A Helical Minibinder and Its Variants Against an ArsR Family Regulator

The starting design is an 87-residue minibinder that lays its third and fourth helices against an ArsR family transcriptional regulator from Halobacteria.

Target sequence: MRDLDETDLEIVRLLQEDARRPYSEIADAVGLSPPAVSDRVSRLEELGVIRQFTIDVDRTAFRNRQPLVLRLEVTPAAVERVFEDLRDLEATEHVFQLLDGTILAHVAIPDEPVHVWLREHVDLEVLEGYEVTPLARYEWSVGVSPADFALSCVVCGNDVGSDGAISQVGGETRAFCCETCKASFEAEYERLEQGVNED

Starting design: SFLEYLLRVLKASEEVMRRIMSLREEALSSSGEEAERITKEFFDALMNAWVFNYSKMSPAEREEGKKGIVKAVKELRKKIRERERRQ

In silico complex, binder last:
């Protein structure tokens, strides 16, 4: 299975910051052509790294939906199936499987009794119990920072934190755990380039 | 082939290997400025594989990869120049 490269991660970061960002701007930032950026985005979608492009909307513009949190206690054998069934519903905003097998789901259901909706969409036979909690509000936020992405040091492979160094090497953004790794690698890369161009 | 050996030293994925081999063949089927452009893409692809897998390679593999990249690019350039002289 192929690992993501640093260019892929930078493309994701730029799109997460602004999904409308023109591919020409992304291409300039990562040292690729716009068609090459498009190809990488398509591959990231195929691999499931980019799950979808969507928008965050102000739900007060829509009516006739009840925002709820469901806490479902599911028999162990059915946890995966119940999770997947909830994940695939249009009413589901988020679904979580806790380590103990409990499922939490943020749903926005039609204006109808909650128990009726549950019987229609969840296999009640496999529930050991459930709780329904109305939501007063919820918020969706996406933070963008180098520390939020799994950038790996070119030299050692360790995760790069906020104190790391970044450089353009070979027209691509590369991350390093420190300035010493950065400088050492830059020198090695340059010597390799010179070796290729010597007659 | 030497290129296949080099790509295994660089720990290239099958997709990357196919792209690099395709670039080589495309360069050999081209001439002049186009062949030179594709040779640069070939070099860039090899360098990206080396950089991407650098932390996974031993010091010996890193050095062997560098020497192999230099050799592969020079051999490609040489073959292109020989073909163009015969035209």
């Amino acid at each position: 299975m192929r690992d993501l490269d640093e260019t892929d991660l930078e493309i994701v970061r730029l799109l997460q910051e602004d999904a409308r960002r023109p591919y020409s701007e992304i291409a300039d930032a990562v040292g690729l052509s716009p068609p090459a950026v498009s190809d990488r985005v398509s591959r990231l979608e195929e691999l499931g790294v980019i799950r979808q492009f969507t928008i965050d909307v102000d739900r007060t513009a829509f009516r006739n939906r009840q925002p709820l949190v469901l806490r479902l206690e599911v028999t162990p054998a059915a946890v995966e199936r119940v999770f997947e069934d909830l994940r695939d519903l249009e009413a589901t905003e988020h679904v979580f499987q806790l380590l103990d097998g409990t499922i939490l789901a943020h749903v926005a259901i039609p204006d109808e009794p909650v128990h009726v909706w549950l019987r229609e969409h969840v296999d009640l036979e496999v529930l050991e119990g459930y709780e329904v909690t109305p939501l007063a509000r919820y918020e969706w936020s996406v933070g963008v920072s180098p520390a939020d992405f799994a950038l790996s040091c070119v030299v050692c492979g360790n995760d790069v934190g906020s104190d790391g160094a970044i450089s353009q090497v070979g027209g691509e953004t590369r991350a390093f755990c420190c300035e010493t790794c950065k400088a050492s690698f830059e020198a090695e890369y340059e010597r390799l380039e010179q070796g290729v161009n010597e007659d | 082939s030497f290129l296949e050996y080099l790509l295994r030293v660089l720990k290239a994925s099958e997709e990357v290997m196919r792209r690099i081999m395709s670039l080589r063949e495309e360069a050999l089927s081209s001439s002049g400025e186009e062949a030179e452009r594709i040779t640069k893409e070939f070099f860039d692809a090899l360098m990206n594989a080396w950089v991407f897998n650098y932390s996974k390679m031993s010091p010996a593999e890193r050095e062997e990869g560098k020497k192999g990249i230099v050799k592969a690019v020079k051999e490609l350039r040489k073959k292109i120049r020989e073909r163009e002289r015969r035209q």

Every structure and binding outcome here comes from computation, not measurement.

On binder helix 3, M47, W50, V51 and Y54 cover a largely hydrophobic surface that includes target V154, F185, Y189 and L192, while S55 makes a backbone hydrogen bond with target V154. Helix 4 follows the target's final helix, pairing binder K66 with target E188 and setting binder I69, V70 and V73 along target L192, G195 and V196. Each mutant is made from and compared with the current lead, initially this design.

Q: What happens with F52D, on binder helix 3?

A: The change is predicted to stabilize the complex. Phenylalanine has no lasting contact with the target, whereas aspartate forms a salt bridge with target R174, the likely source of the gain. This mutant becomes the current lead.

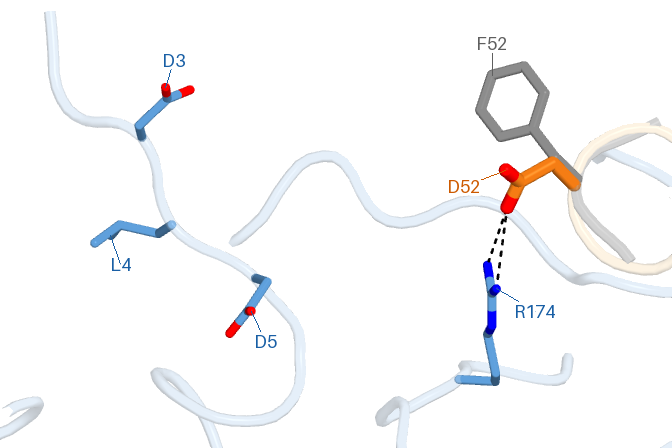
F52D near target D3, L4, D5 and R174, with the old side chain gray, the new one orange and target residues blue. Here and below, any dashes link polar atoms that lie close in one sampled model; the description keeps to bonds found in a majority of the models.

Q: How do F43A, N48L and D52E fare together?

A: The mutant is predicted to bind more tightly, and all three changes carry forward. Alanine gives up the ring's packing against target E193 and V196, leucine loses a hydrogen bond to target R174, and glutamate keeps the R174 salt bridge despite lying near the acidic target E172. Elsewhere, binder W50 gains contact with target Y189 and binder I69 with target L192. That packing may outweigh the losses, but no single change can take the credit.

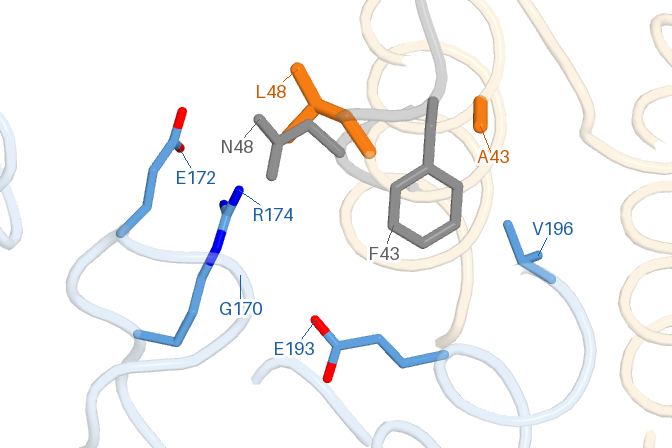
N48L and F43A beside target E172, R174, E193 and V196.

Q: What does Y54L do on helix 3?

A: It is predicted to destabilize the complex greatly. Leucine still touches target V154, V155 and F185, but loses tyrosine's packing and hydrogen bond with target E188. Binder W50 and K66 also stop packing against E188, suggesting that a hydrophobic side chain alone is not enough here.

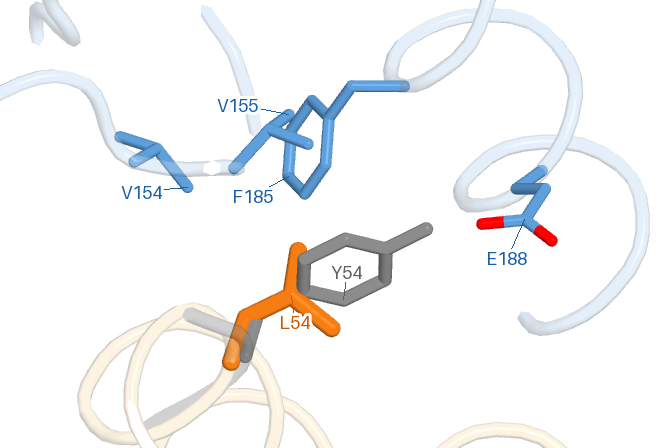
Y54L among target V154, V155, F185 and E188.

Q: What about M47Q on helix 3 with V70F on helix 4?

A: This mutant is predicted to bind far worse. In the current lead, M47 rests on target Y189 and L192, and V70 on target G195 and V196. The mutant cannot be placed reliably, so its contacts are unknown. A polar amide may suit the first patch poorly, or a large ring may crowd the second.

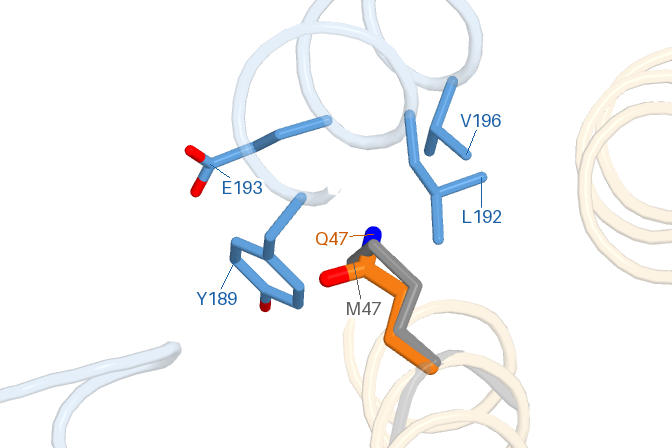
M47Q, laid onto the current lead's pose, with target Y189, L192, E193 and V196.

Q: What follows from V70N and R77N, both on helix 4?

A: The pair is predicted to destabilize the complex severely, and no dependable arrangement emerges. Asparagine is more polar than the valine beside target G195 and V196, and much shorter than the arginine that hydrogen-bonds to the V196 backbone. Either difference could loosen this end of the helix.

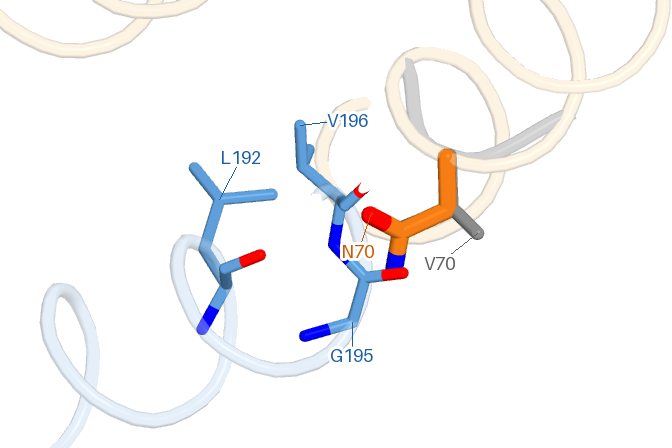
V70N, overlaid on the current lead's pose, near target L192, G195 and V196.

Q: How does the binder respond to S55M and K66Y?

A: It is predicted to bind more weakly. Methionine touches target V155 and C156, but the backbone hydrogen bond to target V154 disappears. Tyrosine lies against target R191 and L192 and gives up lysine's salt bridge to target E188. A new salt bridge from binder E63 to target R191 apparently does not make up the difference.

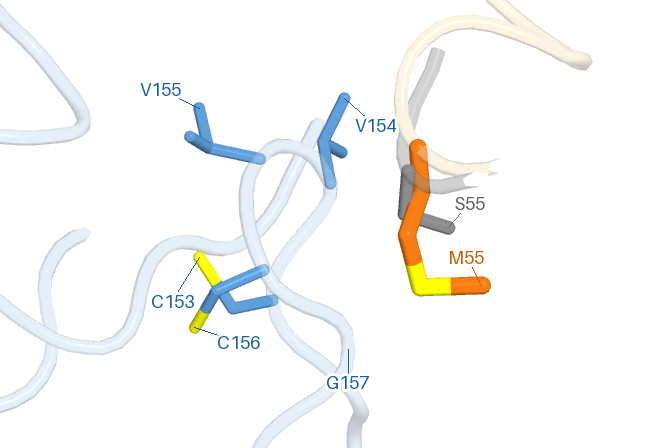
S55M beside target residues C153 to G157.

Q: What is the effect of E52D with K74Y?

A: The mutant is predicted to bind much more weakly, with no trustworthy placement on the target. Aspartate at 52 reaches target R174 in an earlier lead, which casts some suspicion on the bulky tyrosine. Yet K74 only grazes target G195 and E198, so the known contacts do not explain a loss this large.

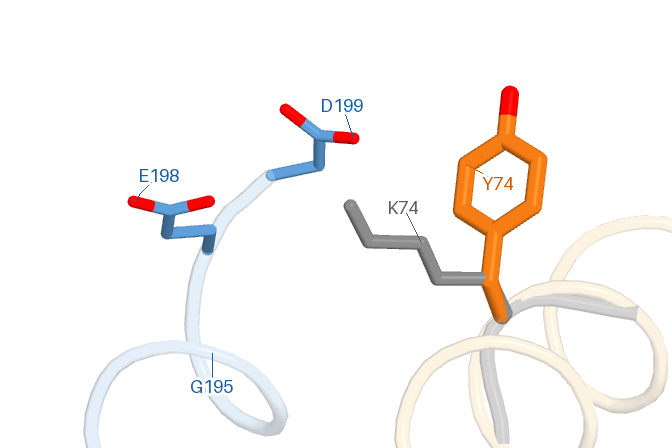
K74Y, set onto the current lead's pose, with target G195, E198 and D199.

Q: Where do W50Y and S55L take the design?

A: They are predicted to destabilize the complex sharply. Tyrosine trades tryptophan's broad contact with target F185, E188, Y189 and L192 for a hydrogen bond to E188, and binder E52 loses its salt bridge. Leucine, like methionine, lacks the backbone bond to target V154, perhaps because a larger side chain holds the backbones apart.

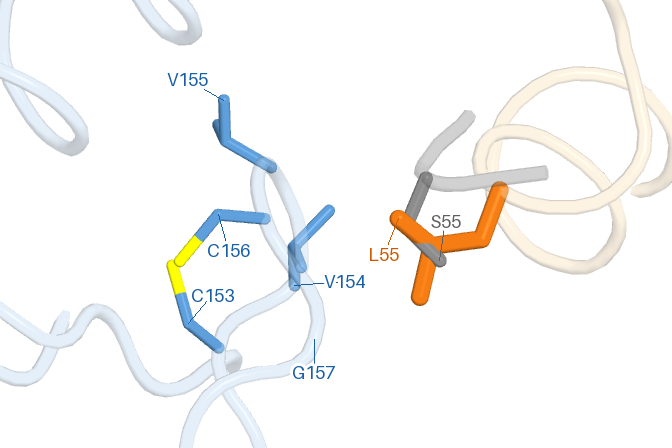
S55L alongside target residues C153 to G157.

Q: What comes of A43G and R62K?

A: Predicted binding is about the same, so the current lead stays. Glycine drops a faint contact with target V196, and lysine loses arginine's hydrogen bond to the backbone of target V155. Either these contacts matter little, or new packing of binder M47 against target E193 and V196 offsets them.

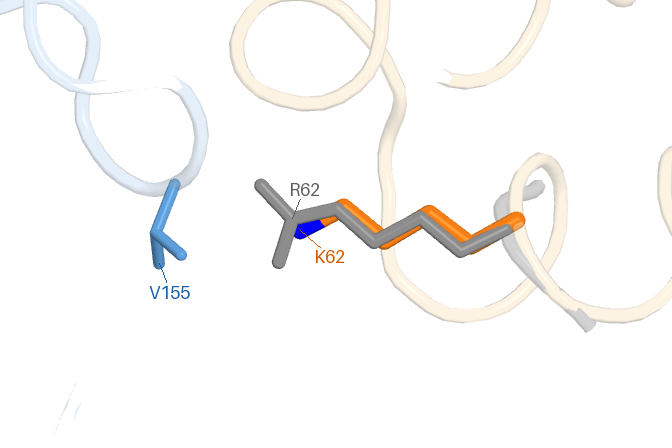
R62K near target V155.

Q: How does D44R, on helix 3, perform?

A: The complex is predicted to be about as stable as before, and the change is not kept. Aspartate has no regular partner, while arginine forms a salt bridge with target E172 and a hydrogen bond to the backbone of target G170. The cost of shedding water and fixing a flexible side chain may cancel their benefit.

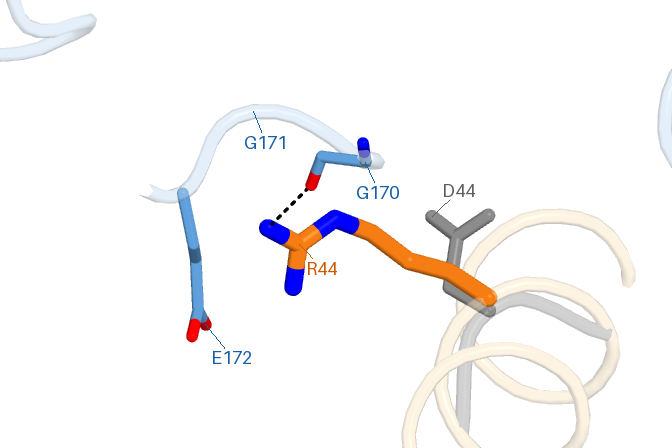
D44R beside target G170, G171 and E172.

Q: What happens when M47S, L48A and I69E are combined?

A: The mutant is predicted to bind far worse, and its position on the target is uncertain. Binder L48 only brushes target E172 and R174, but M47 and I69 both press against target L192. Shortening one and charging the other plausibly uncovers that leucine, though the three effects cannot be separated.

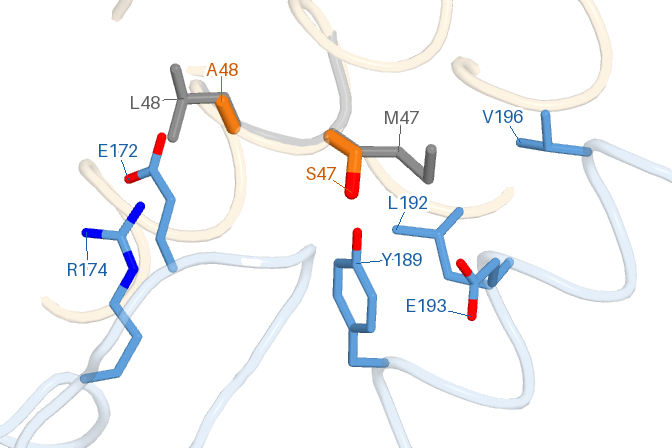
M47S and L48A, laid onto the current lead's pose, with target E172, R174, Y189 and L192.

Q: What do W50F, V70K and K74L do together?

A: They leave predicted binding essentially unchanged and are not carried forward. Of tryptophan's partners, phenylalanine retains only target L192. Lysine at 70 lies along target L192 and G195, presumably using its hydrocarbon stem, and leucine at 74 scarcely reaches target E198. A smaller nonpolar ring at 50 seems tolerable, at least in this combination.

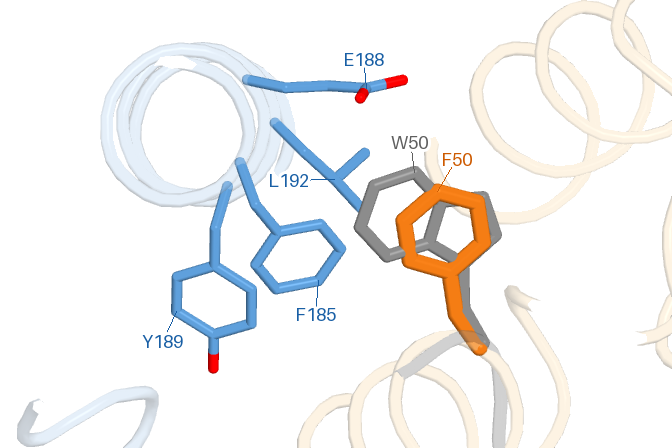
W50F among target F185, E188, Y189 and L192.

Q: And what about W50G?

A: This change is predicted to destabilize the complex greatly. Glycine keeps none of the packing against target F185, E188, Y189 and L192, and it also tends to weaken helices. Both effects probably contribute.

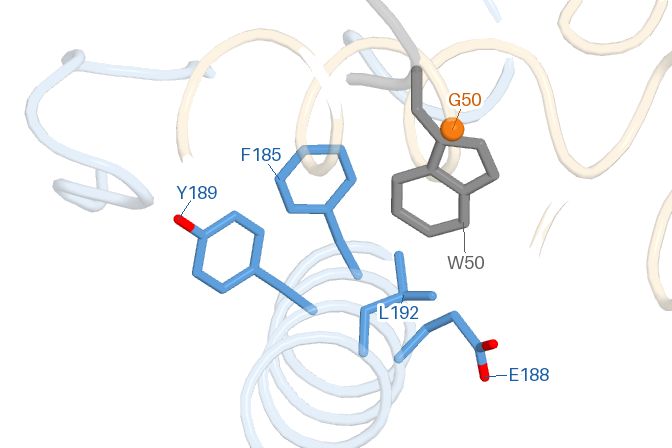
W50G with target F185, E188, Y189 and L192.

Q: How does D44R fare alongside L48N?

A: The mutant is predicted to bind better and becomes the current lead. Arginine nestles against target G170 and hydrogen-bonds to its backbone, while asparagine, the starting residue at 48, lightly touches target G170, E172 and R174. Binder V51 also regains contact with target V154. Since D44R alone is neutral, the gain seems to need L48N, whose amide may suit these charged surroundings better than leucine. Whether it also needs the arginine is untested.

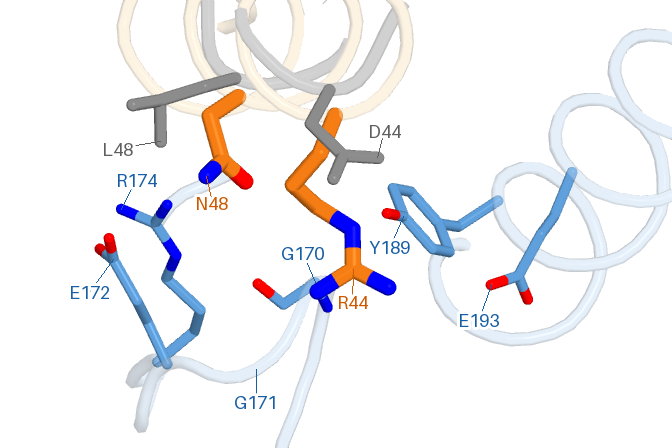
L48N and D44R near target G170, E172, R174 and Y189.

Q: What results from M47I, V51Y and Y54E, all on helix 3?

A: The mutant is predicted to bind far more weakly. Isoleucine keeps methionine's partners, but tyrosine at 51 loses target V154 and R174, and glutamate at 54 makes no lasting contact, possibly because target E188 repels it. Binder W50 also comes away from target F185, E188 and L192. New hydrogen bonds from binder N48 to target E172 and Y189 appear unable to replace that packing.

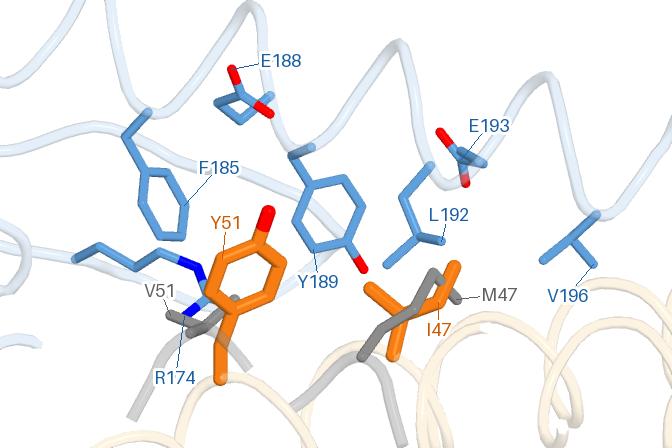
V51Y and M47I with target R174, F185, Y189, L192 and E193.

Q: How do A43V, S55T and K74E affect the complex?

A: They are predicted to destabilize it. Valine sits more fully against target V196, but even threonine at 55 lacks the backbone bond to target V154, and binder V51 and Y54 lose V154 too. Glutamate at 74 puts a negative charge near target E198. The looser hold on the V154 loop is a plausible cause, though it is not isolated.

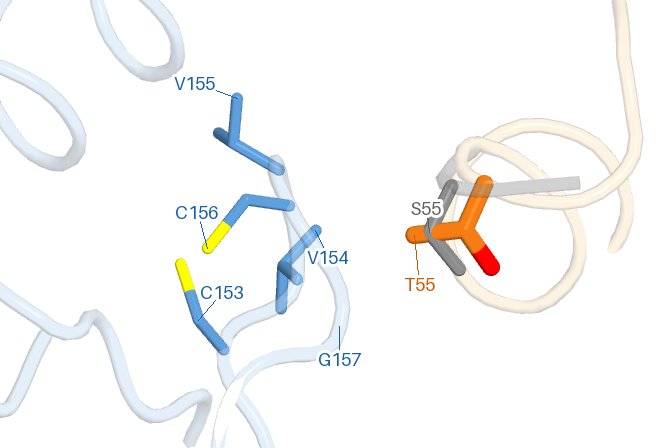
S55T next to target residues C153 to G157.

Q: What does Y54H do?

A: The mutant is predicted to bind worse. Histidine keeps contact with target F185 but loses target V154, V155 and E188, including the hydrogen bond. Its smaller, more polar ring seems unable to span the target's loop and helix as tyrosine does.

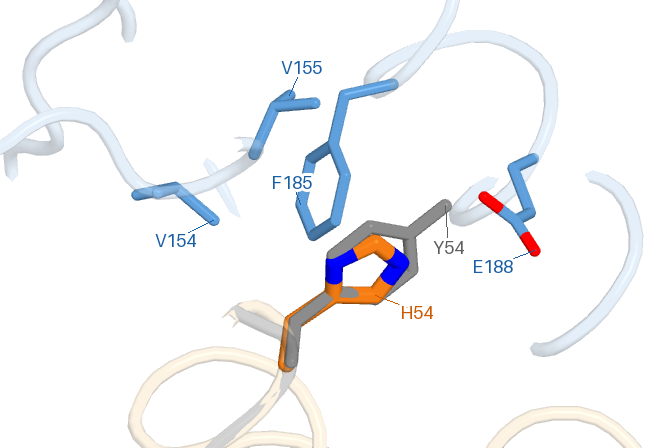
Y54H among target V154, V155, F185 and E188.

Q: What happens when Y54L is paired with K74L?

A: The mutant is predicted to bind much more weakly. Leucine at 54 holds only target V155 and F185, binder W50 loses target F185, and position 74 remains at the fringe. Y54L alone causes a large predicted loss in an earlier lead, so it is probably the main cause here.

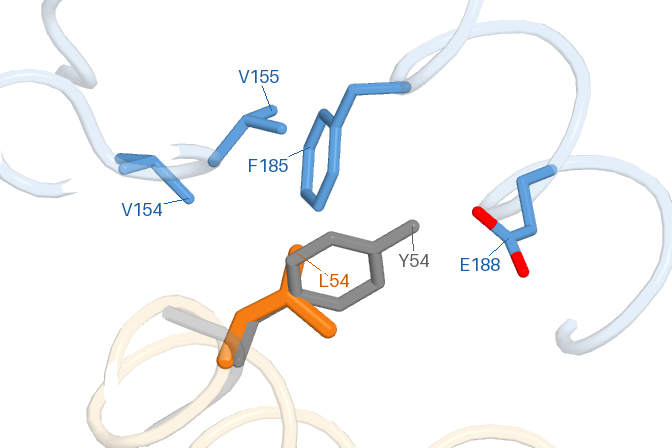
Y54L beside target V154, V155, F185 and E188.

The best design overall is the lead produced by D44R and L48N. It differs from the start by F43A, D44R and F52E, has a confidently modelled interface, and is predicted to bind far more tightly than the starting design.

Final design: SFLEYLLRVLKASEEVMRRIMSLREEALSSSGEEAERITKEFARALMNAWVENYSKMSPAEREEGKKGIVKAVKELRKKIRERERRQ

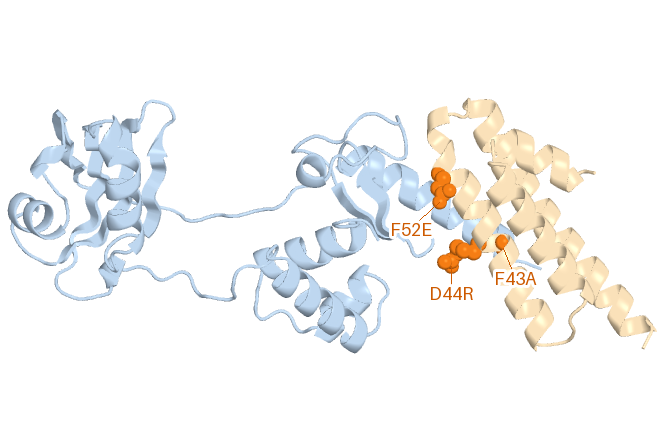
The whole final complex, with the target pale blue, the binder pale orange and side chains that differ from the start as orange spheres.

Against this target, the predictions favor a hydrophobic face on binder helix 3 covering target V154, F185, Y189 and L192. The clearest preferences are tyrosine at 54, which spans loop and helix and hydrogen-bonds to target E188, and a hydrophobic ring such as tryptophan at 50. Binder M47 and V51 complete that face, and a small serine at 55 goes with the backbone bond to the target loop.

Around this core, the favored designs have an acid at 52 for target R174, and arginine at 44 together with asparagine at 48 near target G170. On helix 4 they keep K66 for target E188, aliphatic side chains at 69, 70 and 73 along target L192 to V196, and R77 for the V196 backbone, though none of these helix 4 residues is tested alone. Positions 43 and 62 appear more forgiving.

The predictions argue against shrinking Y54 or removing the ring at 50. Less certainly, because those changes come in combinations, they also disfavor enlarging S55, putting polar residues at 47 or 69, and placing bulky rings at 51, 70 or 74.